# Shaping a nanobody against a Chloroflexota nucleotidyltransferase domain

An arginine on a helix marks this site on the target, a nucleotidyltransferase domain-containing protein from Chloroflexota. Arginine offers a binder a positive charge, hydrogen-bond donors and a long stem to rest against. Every structure and outcome here comes from computation, and none has been measured.

Target sequence: MTISEETLQSIVQRIVKEFKPQKIILFGSYARGEAKSSSDLDLVIIKDSNLPRTQRYAQVRRLFWGMGIPMDILVYTPQEFERYQSVPGSFTYTVTREGRVLYG

Starting nanobody: EVQLVESGGGLVQAGGSLRLSCVASGITFGLLAAAWYRQPPGNERDWVATIVLSRTVYADSVKGRFTVSRDNAKNTLYLQMNSLEPEDTATYYCWDDEYEIWGQGTLVTVSS

The two are predicted to dock like this:
Amino acid sequence: MTISEETLQSIVQRIVKEFKPQKIILFGSYARGEAKSSSDLDLVIIKDSNLPRTQRYAQVRRLFWGMGIPMDILVYTPQEFERYQSVPGSFTYTVTREGRVLYG
Amino acid sequence: EVQLVESGGGLVQAGGSLRLSCVASGITFGLLAAAWYRQPPGNERDWVATIVLSRTVYADSVKGRFTVSRDNAKNTLYLQMNSLEPEDTATYYCWDDEYEIWGQGTLVTVSS
């Protein structure tokens, strides 16, 4: 089953409350309106952090532990997101063009 | 020390195929994005393909001909290039989003 708009807003509110990010962006199939029951919920979160990028997603994923929601979470600092945001073909350029801002 | 090393370039006839490899050392290609770019002779570096987790995105000029993939066991990013055209002649570079580093490049020459 796909994630409802109500569930998506609940996820967003939980991240905002517990993680206090600057921005949350939906991307991937949910953002394109092409999600299927097998689709992951793809989120890009902008938040200052001292952790390496690969470790930051665990802080957010932990909020939804055991809920059975297939989620892909990437956490950038504002500086990291902006650095290549204007470079065609970069990931953050792609997220900017195709993503939908959910918060911030 | 973090390093990316490309290999697999060479001379190939138009219509041929090559597979490029990018091996990471000092890091693991992680959950983040990695990409292939190319720099044709005398031109700027152009984006070719990006892999994010398990999803792929391609430049229009290579869509249907090129496939990017990753082998976690070998810490390697691949670019399979089919139906090569002379316009694909370039130095190909891999890029890692987490460490924001480039490889040294591997030259692909497609002869007509």
């Amino acid at each position: 089953m796909t994630i409802s708009e109500e569930t998506l807003q609940s996820i967003v509110q939980r991240i905002v409350k517990e993680f206090k990010p600057q921005k949350i962006i939906l991307f991937g199939s949910y953002a394109r309106g092409e999600a299927k029951s097998s689709s992951d919920l793809d989120l890009v979160i902008i938040k200052d952090s001292n952790l390496p990028r690969t470790q930051r997603y665990a802080q957010v994923r932990r909020l939804f532990w055991g809920m059975g929601i297939p989620m892909d979470i990437l956490v950038y600092t504002p500086q990291e997101f902006e650095r290549y945001q204007s470079v065609p073909g970069s990931f953050t350029y792609t997220v900017t063009r195709e993503g939908r801002v959910l918060y911030g | 020390e973090v390093q990316l090393v490309e290999s697999g370039g060479g001379l190939v006839q138009a219509g041929g195929s090559l597979r490029l490899s990018c091996v990471a050392s000092g890091i693991t290609f992680g959950l983040l994005a990695a990409a292939w770019y190319r720099q044709p002779p005398g031109n700027e570096r152009d984006w070719v393909a990006t892999i994010v987790l398990s999803r792929t995105v391609y430049a229009d000029s290579v869509k249907g001909r090129f496939t990017v993939s990753r082998d976690n066991a070998k810490n390697t990013l691949y670019l399979q290039m089919n139906s090569l055209e002379p316009e694909d002649t370039a130095t190909y570079y891999c890029w890692d989003d987490e460490y924001e580093i480039w490889g040294q490049g591997t030259l692909v020459t497609v002869s007509s």

Numbering runs sequentially along each chain, without an antibody scheme. Initially, that arginine, target R53, pairs with binder D97 and E100 in the CDR3 loop, while target F91 meets binder A33 in CDR1 and V52 in CDR2. Each candidate modifies the current lead, at first the starting nanobody. Changed residues always belong to the binder.

## L53Y/W95F/D97E/E100W

L53 touches target D72, and W95 touches target Y84. D97 bonds with target R53 and Y76, while E100 forms salt bridges to target R53 and R83. The result is a predicted loss. No reliable pose emerges, so the cause cannot be traced.

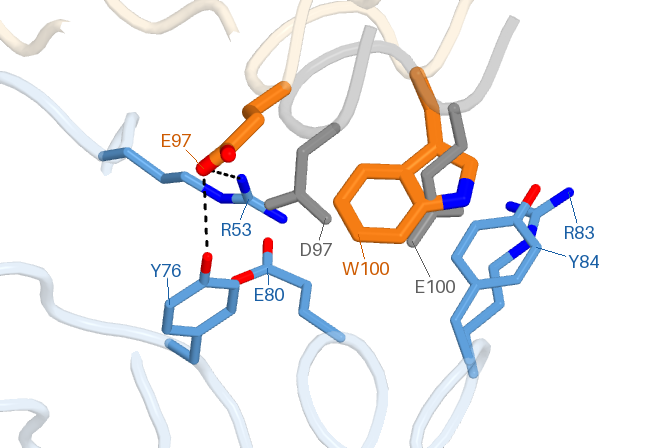
E100W and D97E near target R53, Y76 and R83, with old side chains gray, new ones orange and target residues blue. Throughout, dashed lines are the polar contacts of just the one model drawn; the discussion ignores those that don't recur across predictions.

## L53G/D97E

L53 again starts against target D72, and D97 against target R53 and Y76. Predicted binding is essentially unchanged, and the current lead stays. The candidate's placement is uncertain, making this weak evidence that either change is harmless.

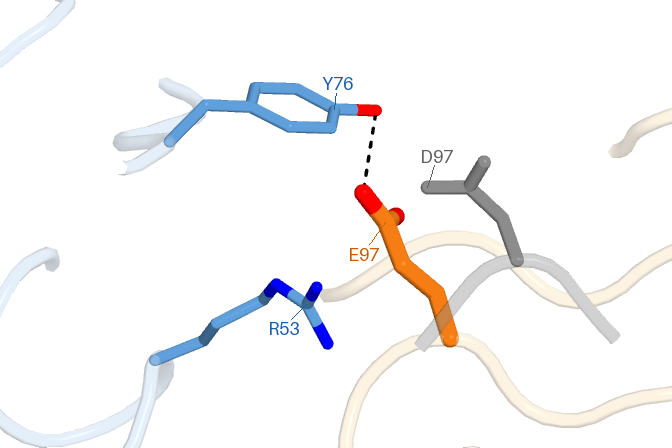
D97E beside target R53 and Y76.

## V52I

V52 rests on target F91. The candidate comes out ahead in the prediction and becomes the current lead. I52 keeps that contact and reaches target T94, so its extra carbon probably fills spare room.

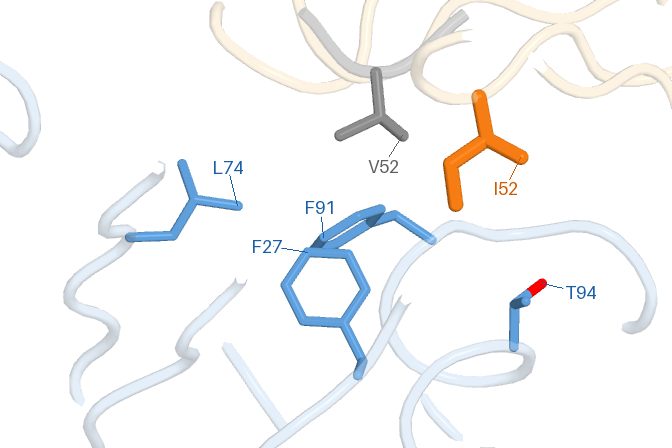
V52I among target F27, L74, F91 and T94.

## E100G

E100 pairs with target R53 and R83. The predicted effect is negative, and the change is dropped. Glycine makes a backbone hydrogen bond to target Y84, which apparently cannot replace the salt bridges.

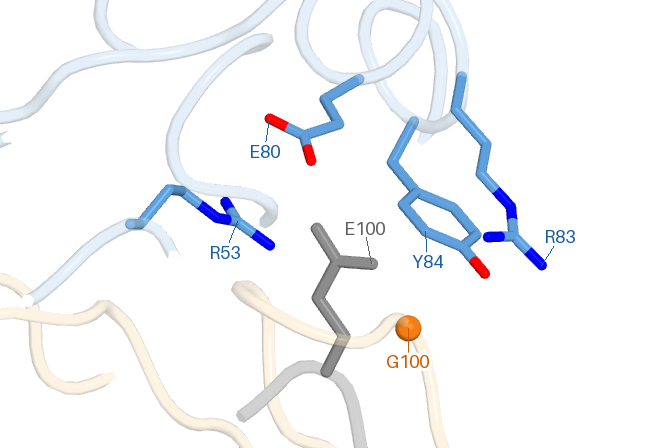
E100G near target R53, R83 and Y84.

## A33V/R55E

A33 touches target F91. R55, in CDR2, pairs with target E98 but lies against the similarly charged target R32. Predicted binding holds about level, and neither change is kept.

V33 adds contact with target L74 as binder L32 loses it. E55 pairs with target R32 but approaches target D42, perhaps exchanging one repulsion for another.

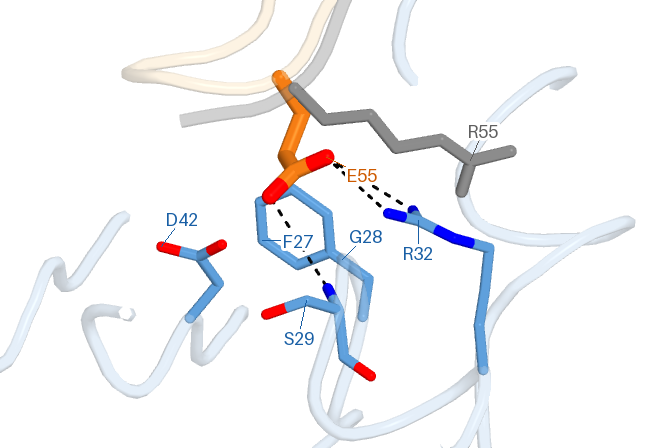
R55E near target F27, R32 and D42, with the old binder overlaid on the new pose.

## T50D/E100M

T50, in CDR2, hydrogen-bonds to the backbone of target G89, and E100 pairs with target R53 and R83. A large predicted loss rules this candidate out. Its pose is unresolved, though placing an acid against backbone and removing salt bridges could both be costly.

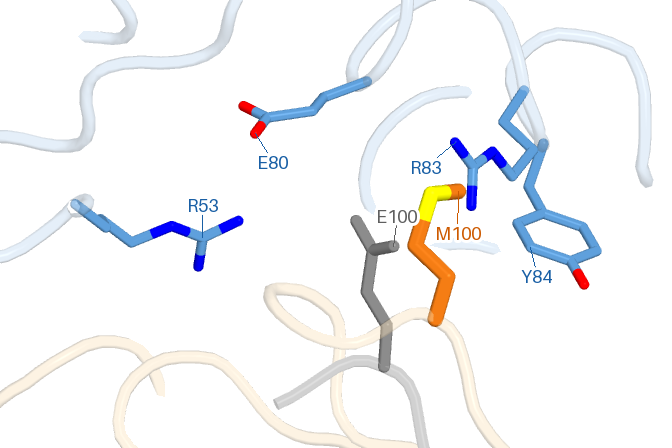
E100M near target R53, R83 and Y84.

## A34L/R55T/E98Q/Y99N

A34 in CDR1 and Y99 in CDR3 have no lasting target contact. R55 sits by target R32 and E98, while the binder's own E98 grazes target R53 and T54. This candidate is expected to be a much stronger binder, and all four changes carry forward.

In a shifted pose, T55 rests on target F27, and Q98 lies against target R53 with a backbone hydrogen bond. N99 only brushes that arginine, and L34 finds no steady partner. Binder L53 gains target D42 and L74. Relieving repulsion at target R32 may help, but this comparison isolates no single change.

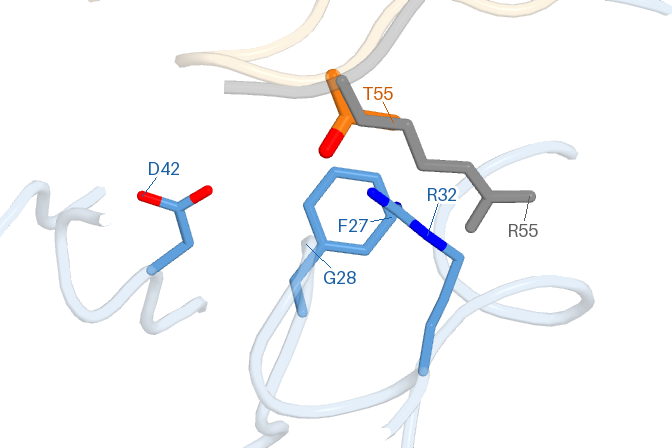
R55T near target F27, R32 and D42, with the old binder superimposed on the new pose.

## Q98E

Q98 holds target R53 through packing and a backbone hydrogen bond. With glutamate restored, predicted binding is sharply reduced, so glutamine stays.

The pose moves, the glutamate meets target L74, and binder W95 and E100 lose target Y84 and R83, respectively. A neutral amide seems to suit this position better than an acid, even beside an arginine.

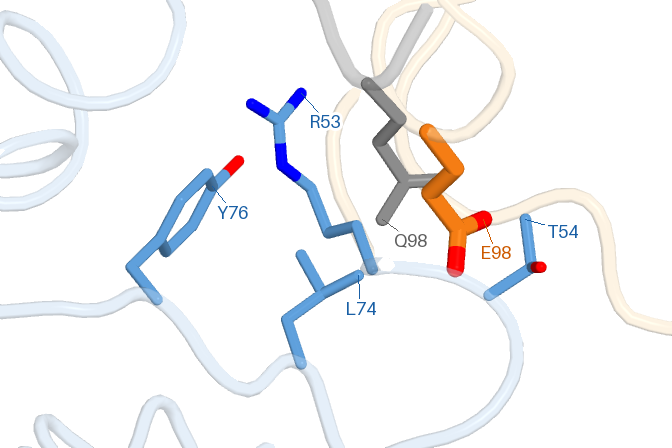
Q98E among target R53, T54, L74 and Y76.

## V57G/D97S

V57, in CDR2, covers target T94 and E98. D97 hydrogen-bonds to target Y76 and touches target F91. The candidate falls far behind in the prediction and is set aside.

G57 has no steady contact, while S97 meets target S90 and the F91 backbone. The binder shifts, and its I52 and L53 lose contacts. Either shortened side chain could be responsible.

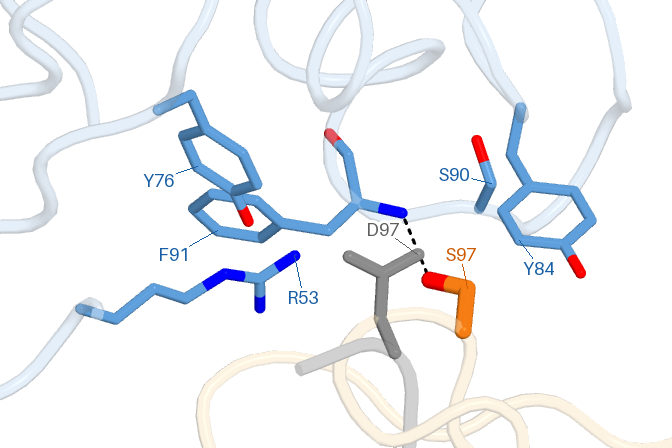
D97S near target Y76, S90 and F91.

## L31A

L31, in CDR1, lies against target Y57 and L74. The change brings a predicted loss and is not kept. Alanine holds neither partner, and the pose shifts. New salt bridges to target R53 apparently fail to compensate for the lost hydrophobic packing.

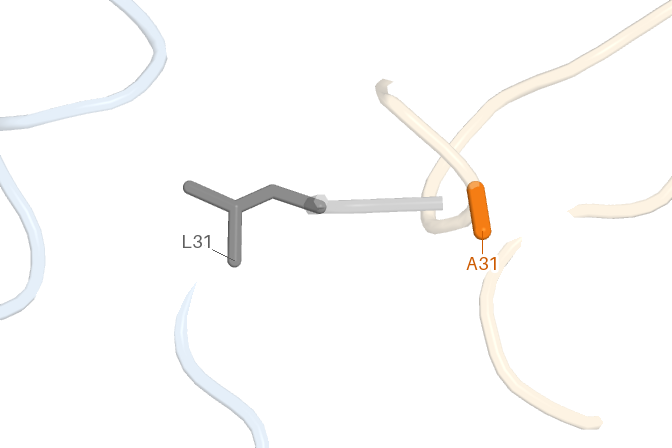
L31A, with the old binder laid over the new pose and no target residue near enough to draw.

## A33W/T50E/L53K/D97M

A33 touches target F91, T50 bonds to target G89, L53 spans target D42, D72 and L74, and D97 bonds to target Y76. The predicted effect is strongly negative, leaving the current lead in place. No dependable pose is found. Crowding and lost hydrogen bonds are plausible causes.

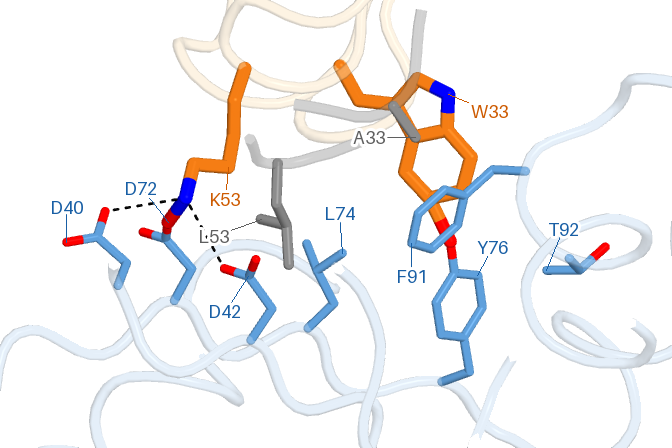
L53K and A33W near target D42, D72, L74 and F91.

## N99E/E100D

N99 skims target R53, while E100 pairs with target R83 and rests on target Y84. Predicted binding is improved, and both changes enter the current lead.

E99 forms a salt bridge with target R53. D100 keeps the bridge to target R83 and adds a hydrogen bond to target Y84. Giving each arginine an acidic partner probably helps, though the changes are not tested separately.

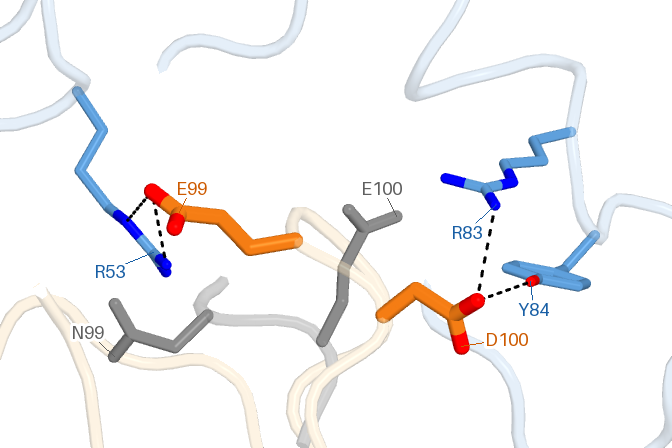
N99E and E100D beside target R53, R83 and Y84.

## L53Y

L53 lies across target D42, D72 and L74. The candidate is expected to be a much weaker binder and is discarded.

Tyrosine keeps those partners, reaches target F27 and hydrogen-bonds to the target backbone. However, binder L31, S54 and V57 lose target Y57, D42 and T94, respectively. Accommodating the ring may cost more elsewhere than it gains locally.

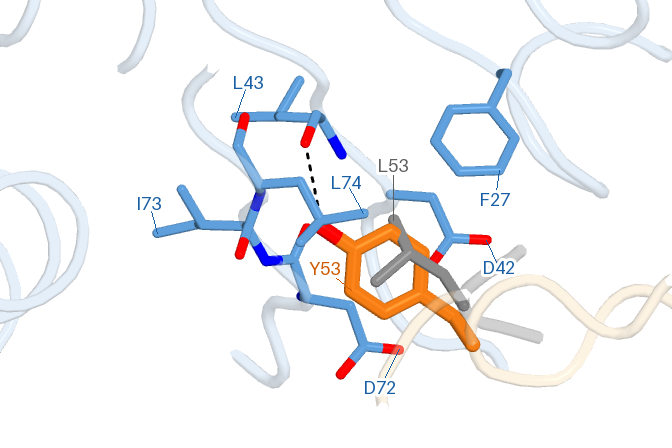
L53Y among target F27, D42, D72 and L74.

## L32P

L32, in CDR1, makes only glancing contact with target R53. The predicted loss is large, and leucine stays. Proline grazes target R53 and L74, while binder L31 loses target Y57. Proline restricts the backbone and lacks an amide hydrogen, so it may distort the loop.

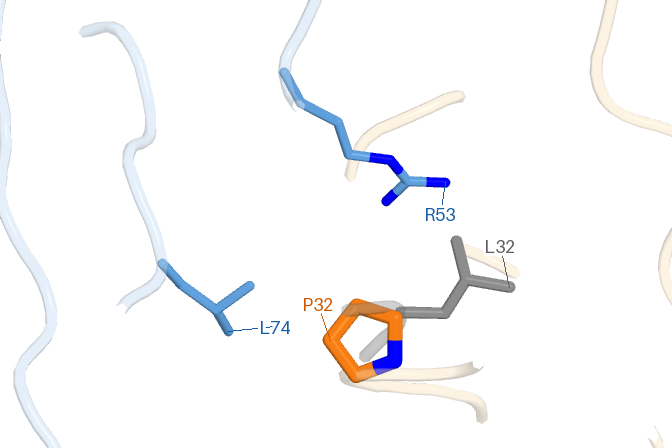
L32P near target R53 and L74.

## L34A/T50N

L34 has no stable target partner, and T50 bonds to the backbone of target G89. Predicted binding is greatly reduced, so neither change is retained.

N50 preserves that bond and touches target F91, which A34 also brushes. The pose shifts, and binder framework residues Y37 and W47 lose target P88. Either change might alter how the nanobody seats itself.

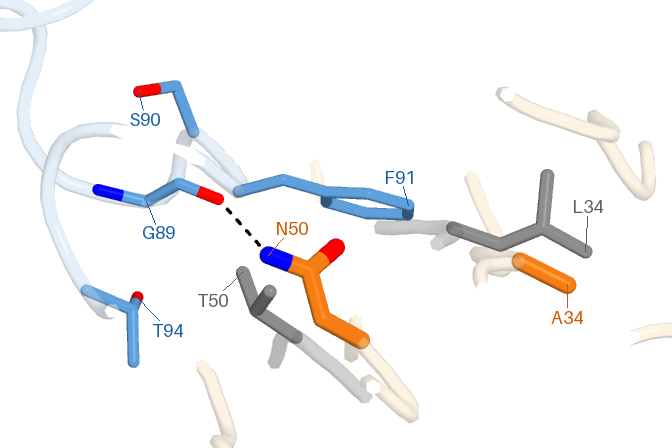
T50N and L34A near target G89, S90, F91 and T94.

## Q98E alongside E99 and D100

Q98 now hydrogen-bonds to target R53, E80 and the V75 backbone, and rests on target Y76. The candidate comes out far behind in the prediction and is dropped. No trustworthy pose results, but glutamate's side chain cannot donate hydrogen bonds as glutamine's does, and it may repel target E80.

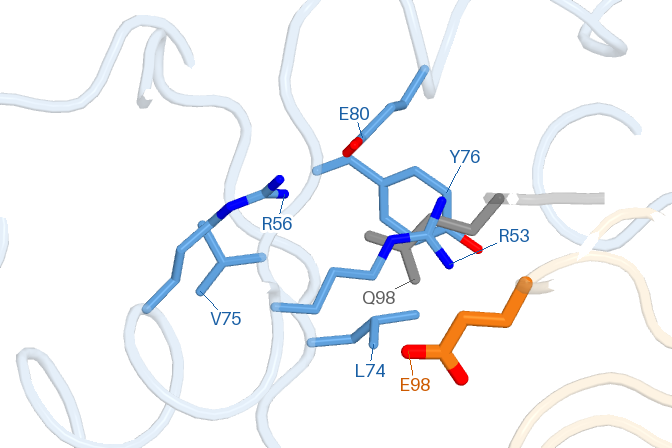
Q98E among target R53, V75, Y76 and E80.

## The final design and what the target wants

The best design carries A34L/V52I/R55T/E98Q/Y99E/E100D, a large predicted gain over the start.

Final nanobody: EVQLVESGGGLVQAGGSLRLSCVASGITFGLLALAWYRQPPGNERDWVATIILSTTVYADSVKGRFTVSRDNAKNTLYLQMNSLEPEDTATYYCWDDQEDIWGQGTLVTVSS

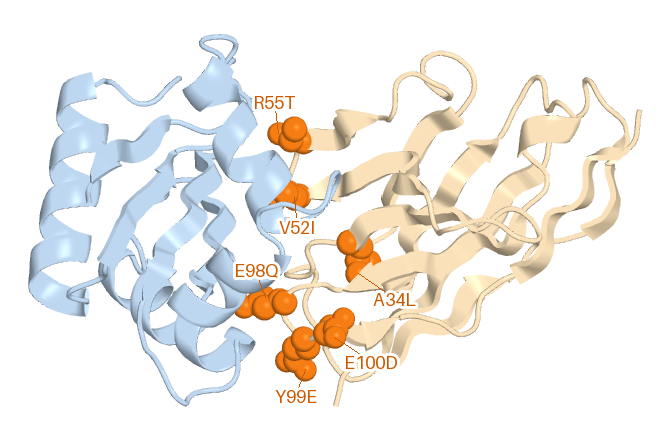
The final complex, with the target pale blue, the binder pale orange and side chains that differ from the start as orange spheres.

In CDR3, the predictions favor carefully placed charge: acids at 99 and 100 facing target R53 and R83, but neutral glutamine at 98 near target E80. Binder W95 covers target Y84, and D97 bonds to target Y76, although neither is varied alone.

Elsewhere they favor medium-sized hydrophobic side chains: L31 against target Y57, I52 against target F27, F91 and T94, and L53 across target D42, D72 and L74. Smaller binder residues complete the modelled interface, with T50 at target G89, T55 at target R32 and V57 at target T94.

The predictions argue against an acid at binder position 98, tyrosine at 53, proline at 32, and stripping back the side chains at 31 or 100.